User: An aspartate, flanked by a lysine and a leucine, is the only acidic residue in this site on an acyltransferase from Bacillota. I have a 73-residue minibinder for it.

Target: MLNGGGVIQVGKDLGLSQGCVICANNAKLILGDKFRCNYSTTIDCSDADIKIGNNVVLGWNVTIKNNDGHYVVENGKDSIISKKIIIKDHVWVCAYATLLKGVCIQKNSVVAYGALLTNTIDKENVLYGGVPAKKIKENINWRE

Starting binder: MKIILNFDNGSEKEIENIPDDTIVILKGIDDKKYKIILKKGKSKIEIIWEKKSGKLKIKFLDENDKVIDTIEI

Predicted complex (target, then binder):
């Protein structure tokens, strides 16, 4: 079934390093201005949208995946296997971090090295870390 | 589906009339170029995107990855 005209939109000043792979299937994918994606980082966008804002930096070997590929069955009911991912403006995702379906990272936030995000809070300027990731600090920012 | 590319000079290019069941792959190649691959079944289109100029070189490939035709825009 068609989803009503999917869109892939790429903003200006895109920076993709060698080995980066961004795949979109049956979904809307938006990459904002000045998006940077370091070596060997992958984005897998299937059956739900991914939206990345402006001035977002992904470190190397980051994985962003909004779909499970298969169902988990609990009490006779199939799981929801795809949920959108949103990364707002000026977010820094450190190397080896993993962002899974349904994550929504608010502005100016940082995802620590190697963190596994399955959930986020609705608050800007947050540092996430750990496996599974939790809020570590609030009222933070970052710059180049 | 469609693909919208925005370039540093403020211009925009659209690639329209892509079947919605097409898999789109965007790859970082080197400091000068990106590659966009459009896959539907055994059909494949490769687009070489030159970063500074915004020039697109579109290659139509057969199932053996041989280039059948090339268009530049």
């Amino acid at each position: 079934m068609l989803n009503g005209g999917g869109v892939i939109q790429v903003g200006k000043d895109l920076g993709l390093s060698q080995g980066c792979v961004i795949c979109a299937n049956n979904a809307k994918l938006i990459l904002g201005d000045k998006f940077r994606c370091n070596y060997s980082t992958t984005i897998d966008c299937s059956d739900a949208d991914i939206k990345i804002g402006n001035n977002v930096v992904l470190g190397w070997n980051v994985t962003i995946k909004n779909n499970d590929g298969h169902y988990v069955v609990e009490n006779g009911k199939d799981s929801i296997i795809s949920k959108k991912i949103i990364i707002k403006d000026h977010v820094w995702v450190c190397a080896y971090a993993t962002l899974l379906k349904g994550v929504c990272i608010q502005k100016n936030s940082v995802v620590a090295y190697g963190a596994l995000l399955t959930n986020t809070i609705d608050k800007e300027n947050v540092l996430y870390g750990g496996v599974p990731a939790k809020k570590i600090k609030e009222n933070i920012n970052w710059r180049e | 589906m469609k693909i919208i590319l925005n370039f540093d000079n403020g211009s925009e290019k659209e690639i329209e009339n892509i079947p919605d069941d097409t898999i789109v792959i965007l790859k970082g190649i080197d400091d000068k170029k990106y590659k966009i691959i459009l896959k539907k079944g055994k059909s494949k289109i490769e687009i070489i995107w030159e970063k500074k100029s915004g020039k697109l070189k579109i290659k139509f490939l057969d199932e053996n990855d041989k280039v059948i035709d090339t268009i530049e825009i």

How do they meet?

Advisor: The structures and binding effects here may be plausible, but all are computed, not measured. The binder's first strand pairs through backbone hydrogen bonds with target Gly6, Ile8 and Val10, and its third strand with target Gly19, Cys20, Ile22 and Ala24. Binder Tyr34 and Trp49 rest against target Leu14, beside that aspartate, Asp13.

User: With that binder as the running best, what about mutating its isoleucine 4 to histidine and phenylalanine 7 to serine?

Advisor: Predicted affinity falls. His4 keeps the backbone pairing but loses isoleucine's packing against target Gln9, and Ser7 gives up a faint contact with target Lys12. Binder Lys51 gains a hydrogen bond to the target's Leu14 backbone. Either mutation could account for the decline.

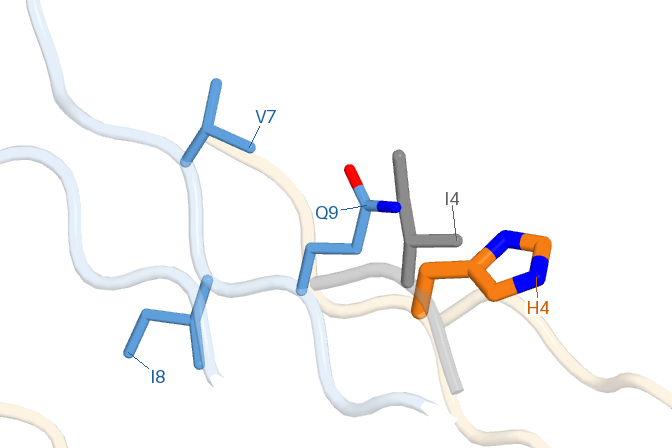
Isoleucine 4 to histidine, with the old side chain gray, the new one orange, and target Val7, Ile8 and Gln9 blue. Each close-up shows one of several predicted models, with close polar atoms joined by dashes; the text counts only contacts that most of the models share.

User: Lysine 2 to serine, with aspartate 20 to methionine?

Advisor: This mutant comes out behind in the prediction. Lys2 pairs with target Gly6 and Ile8 and lies against Val7, whereas Ser2 only grazes that strand. Position 20 stays peripheral, so a frayed strand end is a plausible cause, though the mutations are not separated.

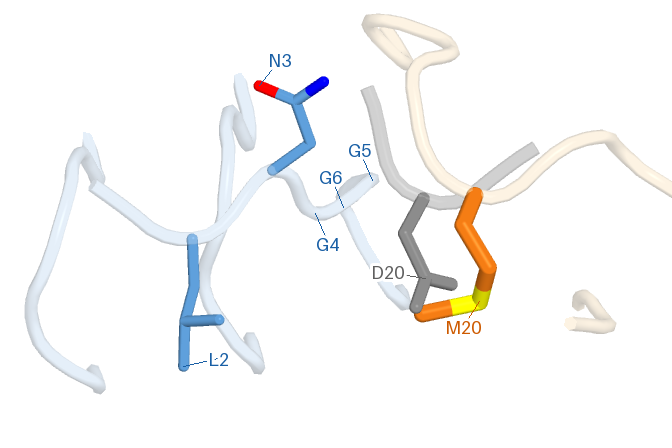
Aspartate 20 to methionine, near target Asn3 through Gly6.

User: Aspartate 21 to glycine?

Advisor: It is predicted to be tolerated, with essentially no change. Neither residue holds a lasting target contact from this binder loop, and the mutation is not carried forward.

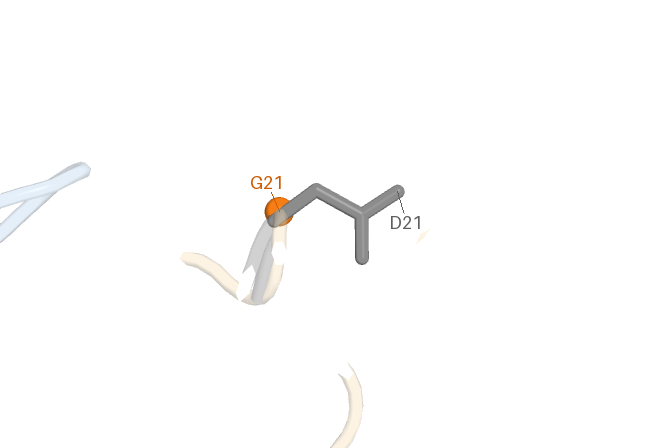
Aspartate 21 to glycine, with no target residue close enough to draw.

User: Isoleucine 4 to asparagine?

Advisor: Predicted binding is weaker, although the bonds to target Ile8 and Val10 and the packing against Gln9 all remain. The contacts don't explain it, but asparagine generally suits strands less well than beta-branched isoleucine.

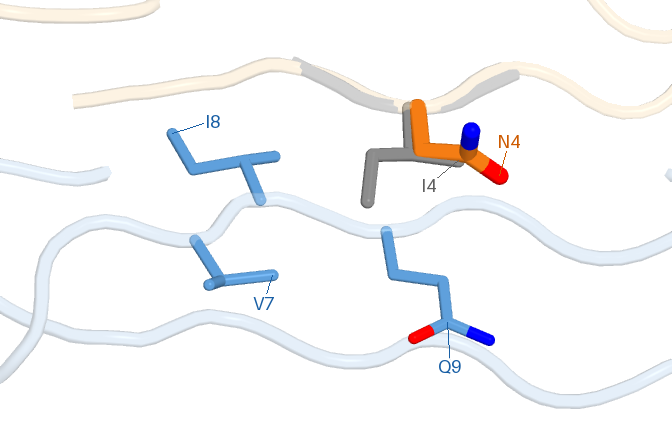
Isoleucine 4 to asparagine, beside target Val7, Ile8 and Gln9.

User: Asparagine 6 to valine?

Advisor: That is predicted to be severely damaging, and the binder has no reliable placement. Asn6 bonds to the target's Val10 backbone through both backbone and side chain, and touches Gly11 and Lys12. Valine cannot make the side-chain bond, which may anchor this end of the strand.

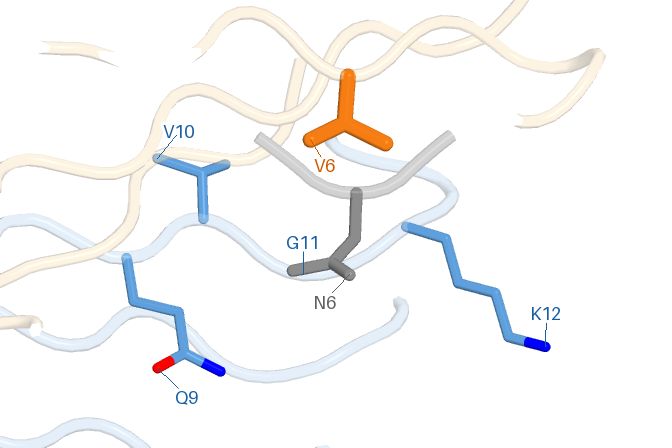
Asparagine 6 to valine, laid onto the earlier pose beside target Gln9 through Lys12.

User: Phenylalanine 7 to leucine, plus glycine 28 to glutamate?

Advisor: The pair is predicted to weaken binding. Position 7 still only brushes target Lys12. Glu28 leans on target Leu16 but loses glycine's backbone bonds to Gly19 and Cys20, possibly a poor trade, though Leu7 may contribute.

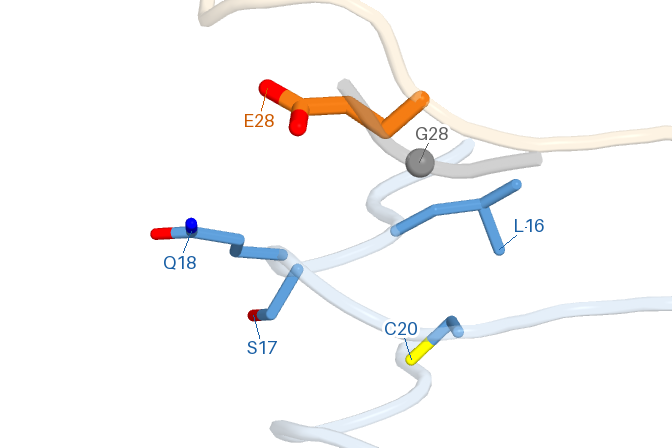
Glycine 28 to glutamate, near target Leu16, Ser17, Gln18 and Cys20.

User: Methionine 1 to isoleucine?

Advisor: Predicted affinity falls sharply, leaving the binding arrangement uncertain. Met1 nestles against target Gly6 and Ile8, where a flexible, unbranched chain may fit better than a branched one.

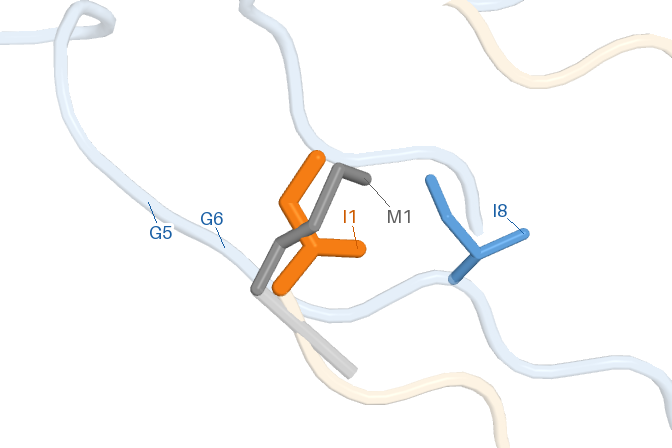
Methionine 1 to isoleucine, beside target Gly5, Gly6 and Ile8.

User: Isoleucine 4 to phenylalanine?

Advisor: It comes out behind in the prediction. Phe4 keeps the old contacts and adds target Val7, so contacts alone give no explanation. As with asparagine, losing a beta-branched strand former may be the cost.

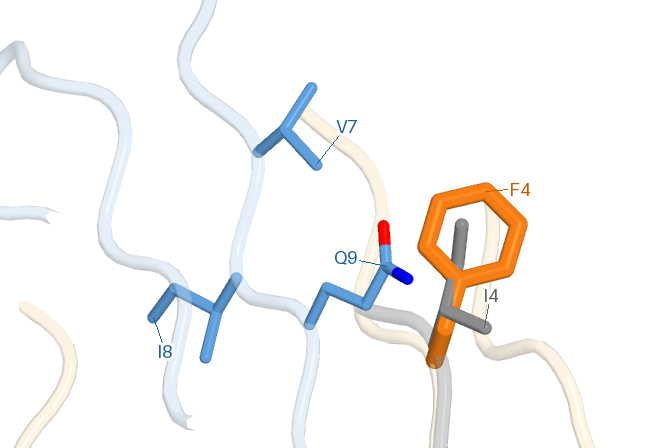
Isoleucine 4 to phenylalanine, with target Val7, Ile8 and Gln9.

User: Phenylalanine 7 to tryptophan, with tryptophan 49 to glutamine?

Advisor: Predicted binding is much weaker, and no dependable complex emerges. Trp49 covers target Val10 and Leu14, a nonpolar patch that glutamine may suit poorly. Extra bulk at binder position 7 could also be responsible.

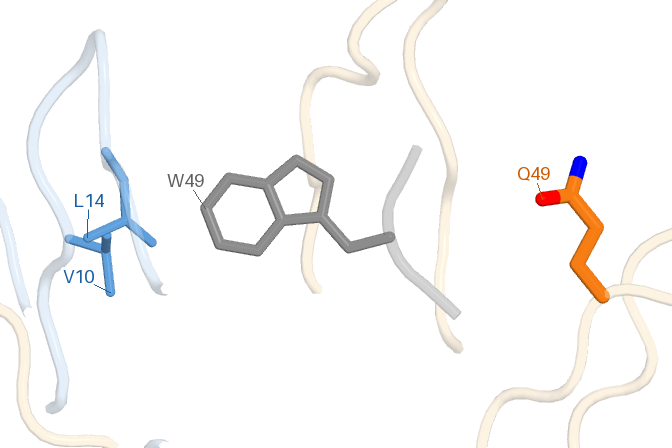
Tryptophan 49 to glutamine, laid onto the earlier pose near target Val10 and Leu14.

User: Aspartate 8 to glutamine?

Advisor: The mutation is predicted to be damaging. Binder Asp8 bonds to the backbone of target Asp13 despite their like charges. Gln8 removes that repulsion and still bonds to Asp13, but binder Met1 and Val24 lose their packing against target Ile8, and binder Gly28 its bond to target Gly19. Binder Lys51 also nears the similarly charged target Arg36. These shifts may outweigh the local relief.

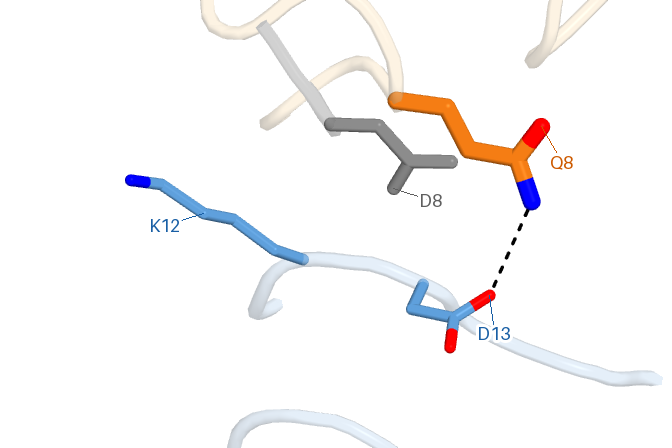
Aspartate 8 to glutamine, beside target Lys12 and Asp13.

User: Lysine 27 to tryptophan and tyrosine 34 to phenylalanine?

Advisor: Predicted affinity falls. Trp27 still meets target Val21. Phe34 stays against target Leu14 and Leu16 but lacks the hydroxyl that bonds to their backbones. That loss may matter, even with binder Lys51 gaining a bond to Leu14, but it is not isolated.

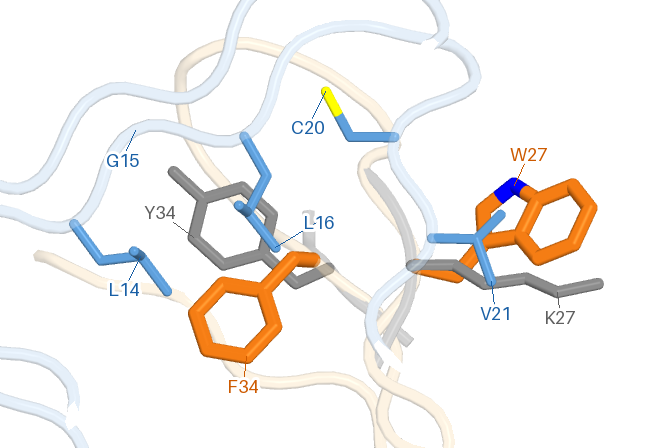
Tyrosine 34 to phenylalanine and lysine 27 to tryptophan, near target Leu14, Leu16 and Val21.

User: Lysine 27 to glutamate and tyrosine 34 to asparagine?

Advisor: Together they are predicted to weaken binding. Asn34 scarcely reaches the two target leucines, and position 27 moves from target Val21 to Gly19. The third strand appears to slip by two residues: binder Val24 pairs with target Ile22 instead of Ala24, and binder Leu26 gains a bond to target Cys20.

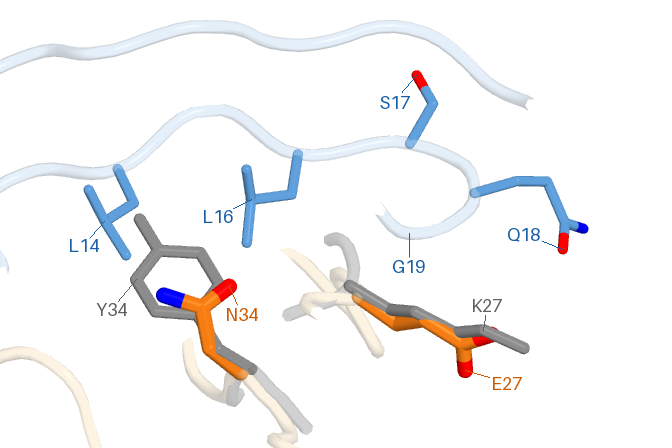
Tyrosine 34 to asparagine and lysine 27 to glutamate, with the old binder laid onto the new pose near target Leu14, Leu16 and Gly19.

User: Leucine 26 to proline?

Advisor: This mutant comes out far behind in the prediction, without a trustworthy pose. Leu26 sits against target Leu16 and Ile22 and pairs with the Ile22 backbone. Proline lacks an amide hydrogen and probably breaks that pairing.

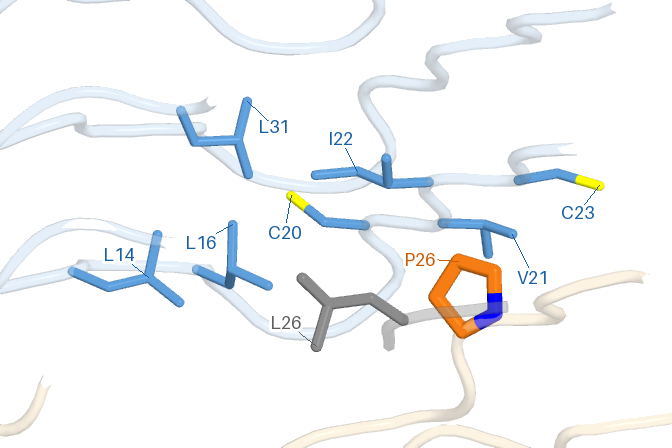
Leucine 26 to proline, laid onto the earlier pose near target Leu16 and Ile22.

User: Isoleucine 4 to tyrosine, with aspartate 20 to valine?

Advisor: Predicted affinity falls steeply, and the binder cannot be placed with confidence. Losing Ile4 beside target Gln9 fits the other setbacks at that position, but Val20 may share the blame.

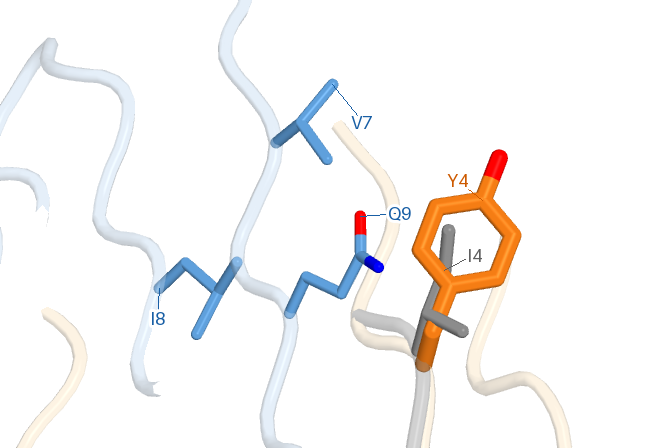
Isoleucine 4 to tyrosine, near target Val7, Ile8 and Gln9.

User: Glycine 28 to proline?

Advisor: It is predicted to be advantageous, and this mutant becomes the running best. Pro28 trades the backbone bonds to target Gly19 and Cys20 for packing against Leu16 and Cys20. Binder Lys51 gains a bond to the target's Leu14 backbone, while binder Lys27 eases off target Val21. A compact, rigid ring may fit this target loop in a way glutamate does not.

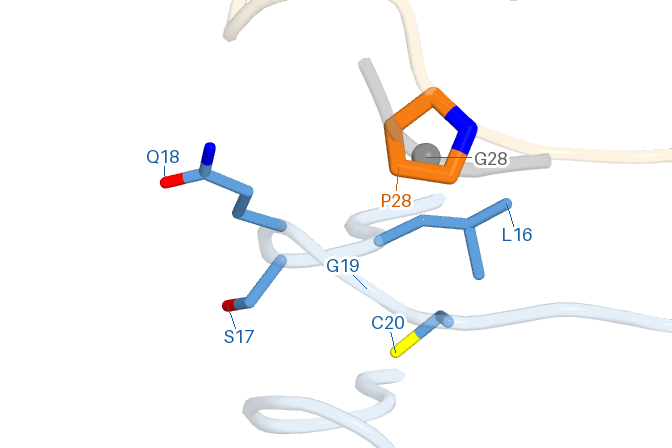
Glycine 28 to proline, beside target Leu16 through Cys20.

User: On that design, aspartate 8 to isoleucine?

Advisor: Predicted affinity rises, so the mutation joins Pro28 in the running best. Binder Ile8 rests against target Asp13 without charge repulsion, although the old bond to Asp13 and binder Lys51's bond to target Leu14 are lost. Glutamine also removes the charge, so isoleucine's shape or nonpolar surface probably matters too.

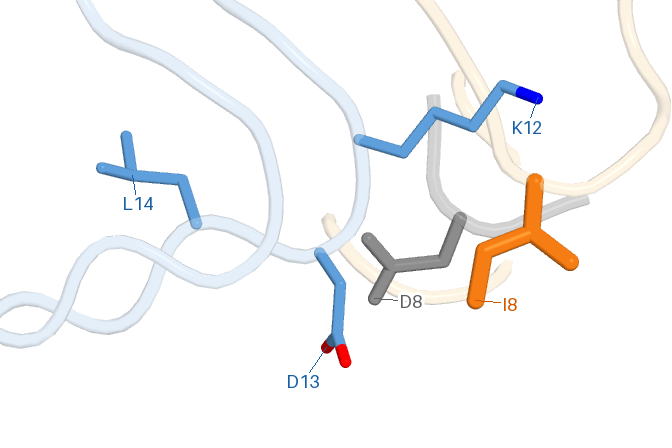
Aspartate 8 to isoleucine, with target Lys12, Asp13 and Leu14.

User: Lysine 27 to aspartate?

Advisor: Predicted binding is far weaker than for the running best. Lys27 only skims target Leu16, Cys20 and Val21 here, and Asp27 makes no stable contact. Yet binder Val24 and Leu26 lose their backbone bonds to target Ala24 and Ile22, and binder Ile23 leaves target Asn25. Aspartate, a poor strand former, may unsettle the whole third strand.

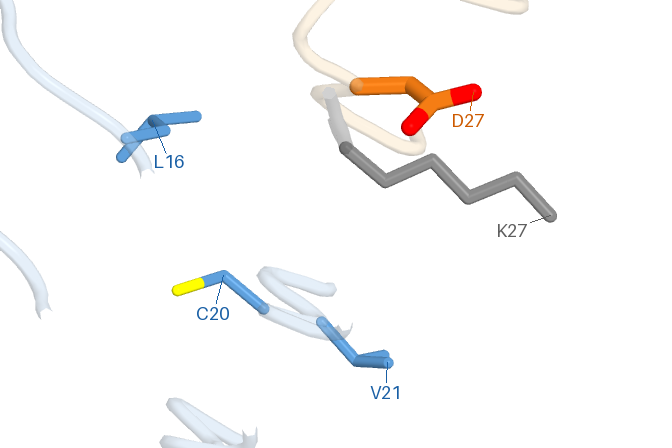
Lysine 27 to aspartate, near target Leu16, Cys20 and Val21.

User: Aspartate 20 to isoleucine, with tryptophan 49 to valine?

Advisor: The pair is predicted to strengthen binding, and both mutations enter the running best. Surprisingly, both positions lose contact: Ile20 largely withdraws from target Gly4 and Gly5, and Val49 from target Val10 and Leu14. Binder Leu26 also loses its packing, and binder Tyr34 its bond to target Leu14. In exchange, binder Ile25 and Lys27 settle against target Cys23 and Val21, and binder Ile29's backbone bonds to target Gln18. The third strand may seat better, but neither mutation can take sole credit.

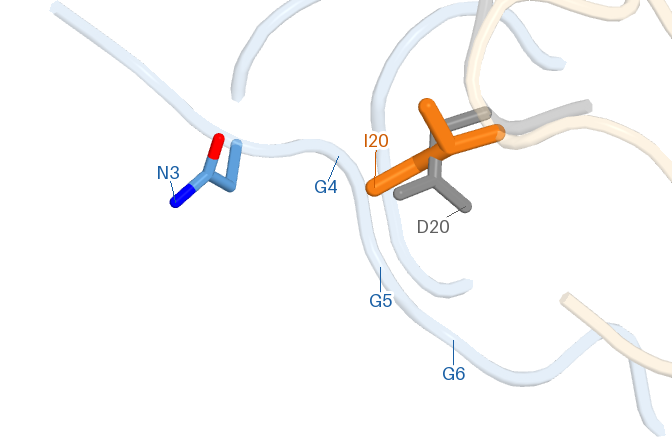
Aspartate 20 to isoleucine, near target Asn3 through Gly6.

User: Which design is best overall?

Advisor: The one carrying Ile8, Ile20, Pro28 and Val49. It comes out far ahead of the start in the prediction, with a confidently modelled interface.

Final binder: MKIILNFINGSEKEIENIPIDTIVILKPIDDKKYKIILKKGKSKIEIIVEKKSGKLKIKFLDENDKVIDTIEI

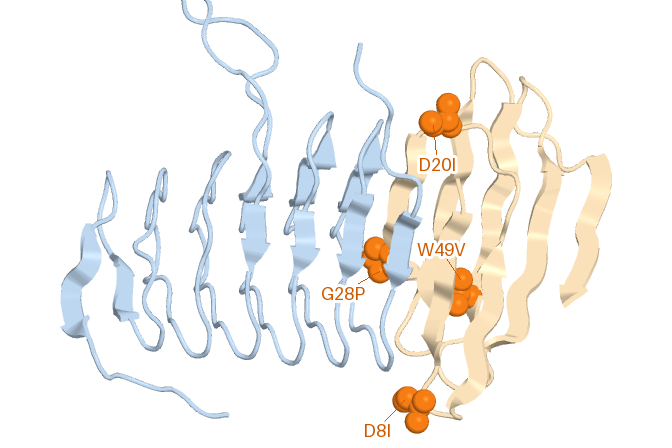
The final complex, with the target pale blue, the binder pale orange and the changed side chains as orange spheres.

User: What does this target want from a binder?

Advisor: The predictions favor two binder strands paired with the target's backbone. Along target Gly6 to Val10, binder positions 1 to 6 carry the interface, preferring flexible methionine at 1, beta-branched isoleucine at 4 and hydrogen-bonding asparagine at 6. Along target Gln18 to Asn25, binder positions 23 to 29 carry it, with nonpolar residues at 23 to 26, lysine at 27 and proline at 28. Beside target Asp13, isoleucine is favored over aspartate or glutamine. Binder Lys2 and Tyr34 seem worth keeping, and Ile20 with Val49 worth adopting, though that evidence comes only from paired mutations.

The predictions disfavor polar or aromatic replacements at binder position 4, isoleucine at 1, valine at 6, aspartate at 27, and proline at 26, where the backbone pairs with the target in the middle of the strand.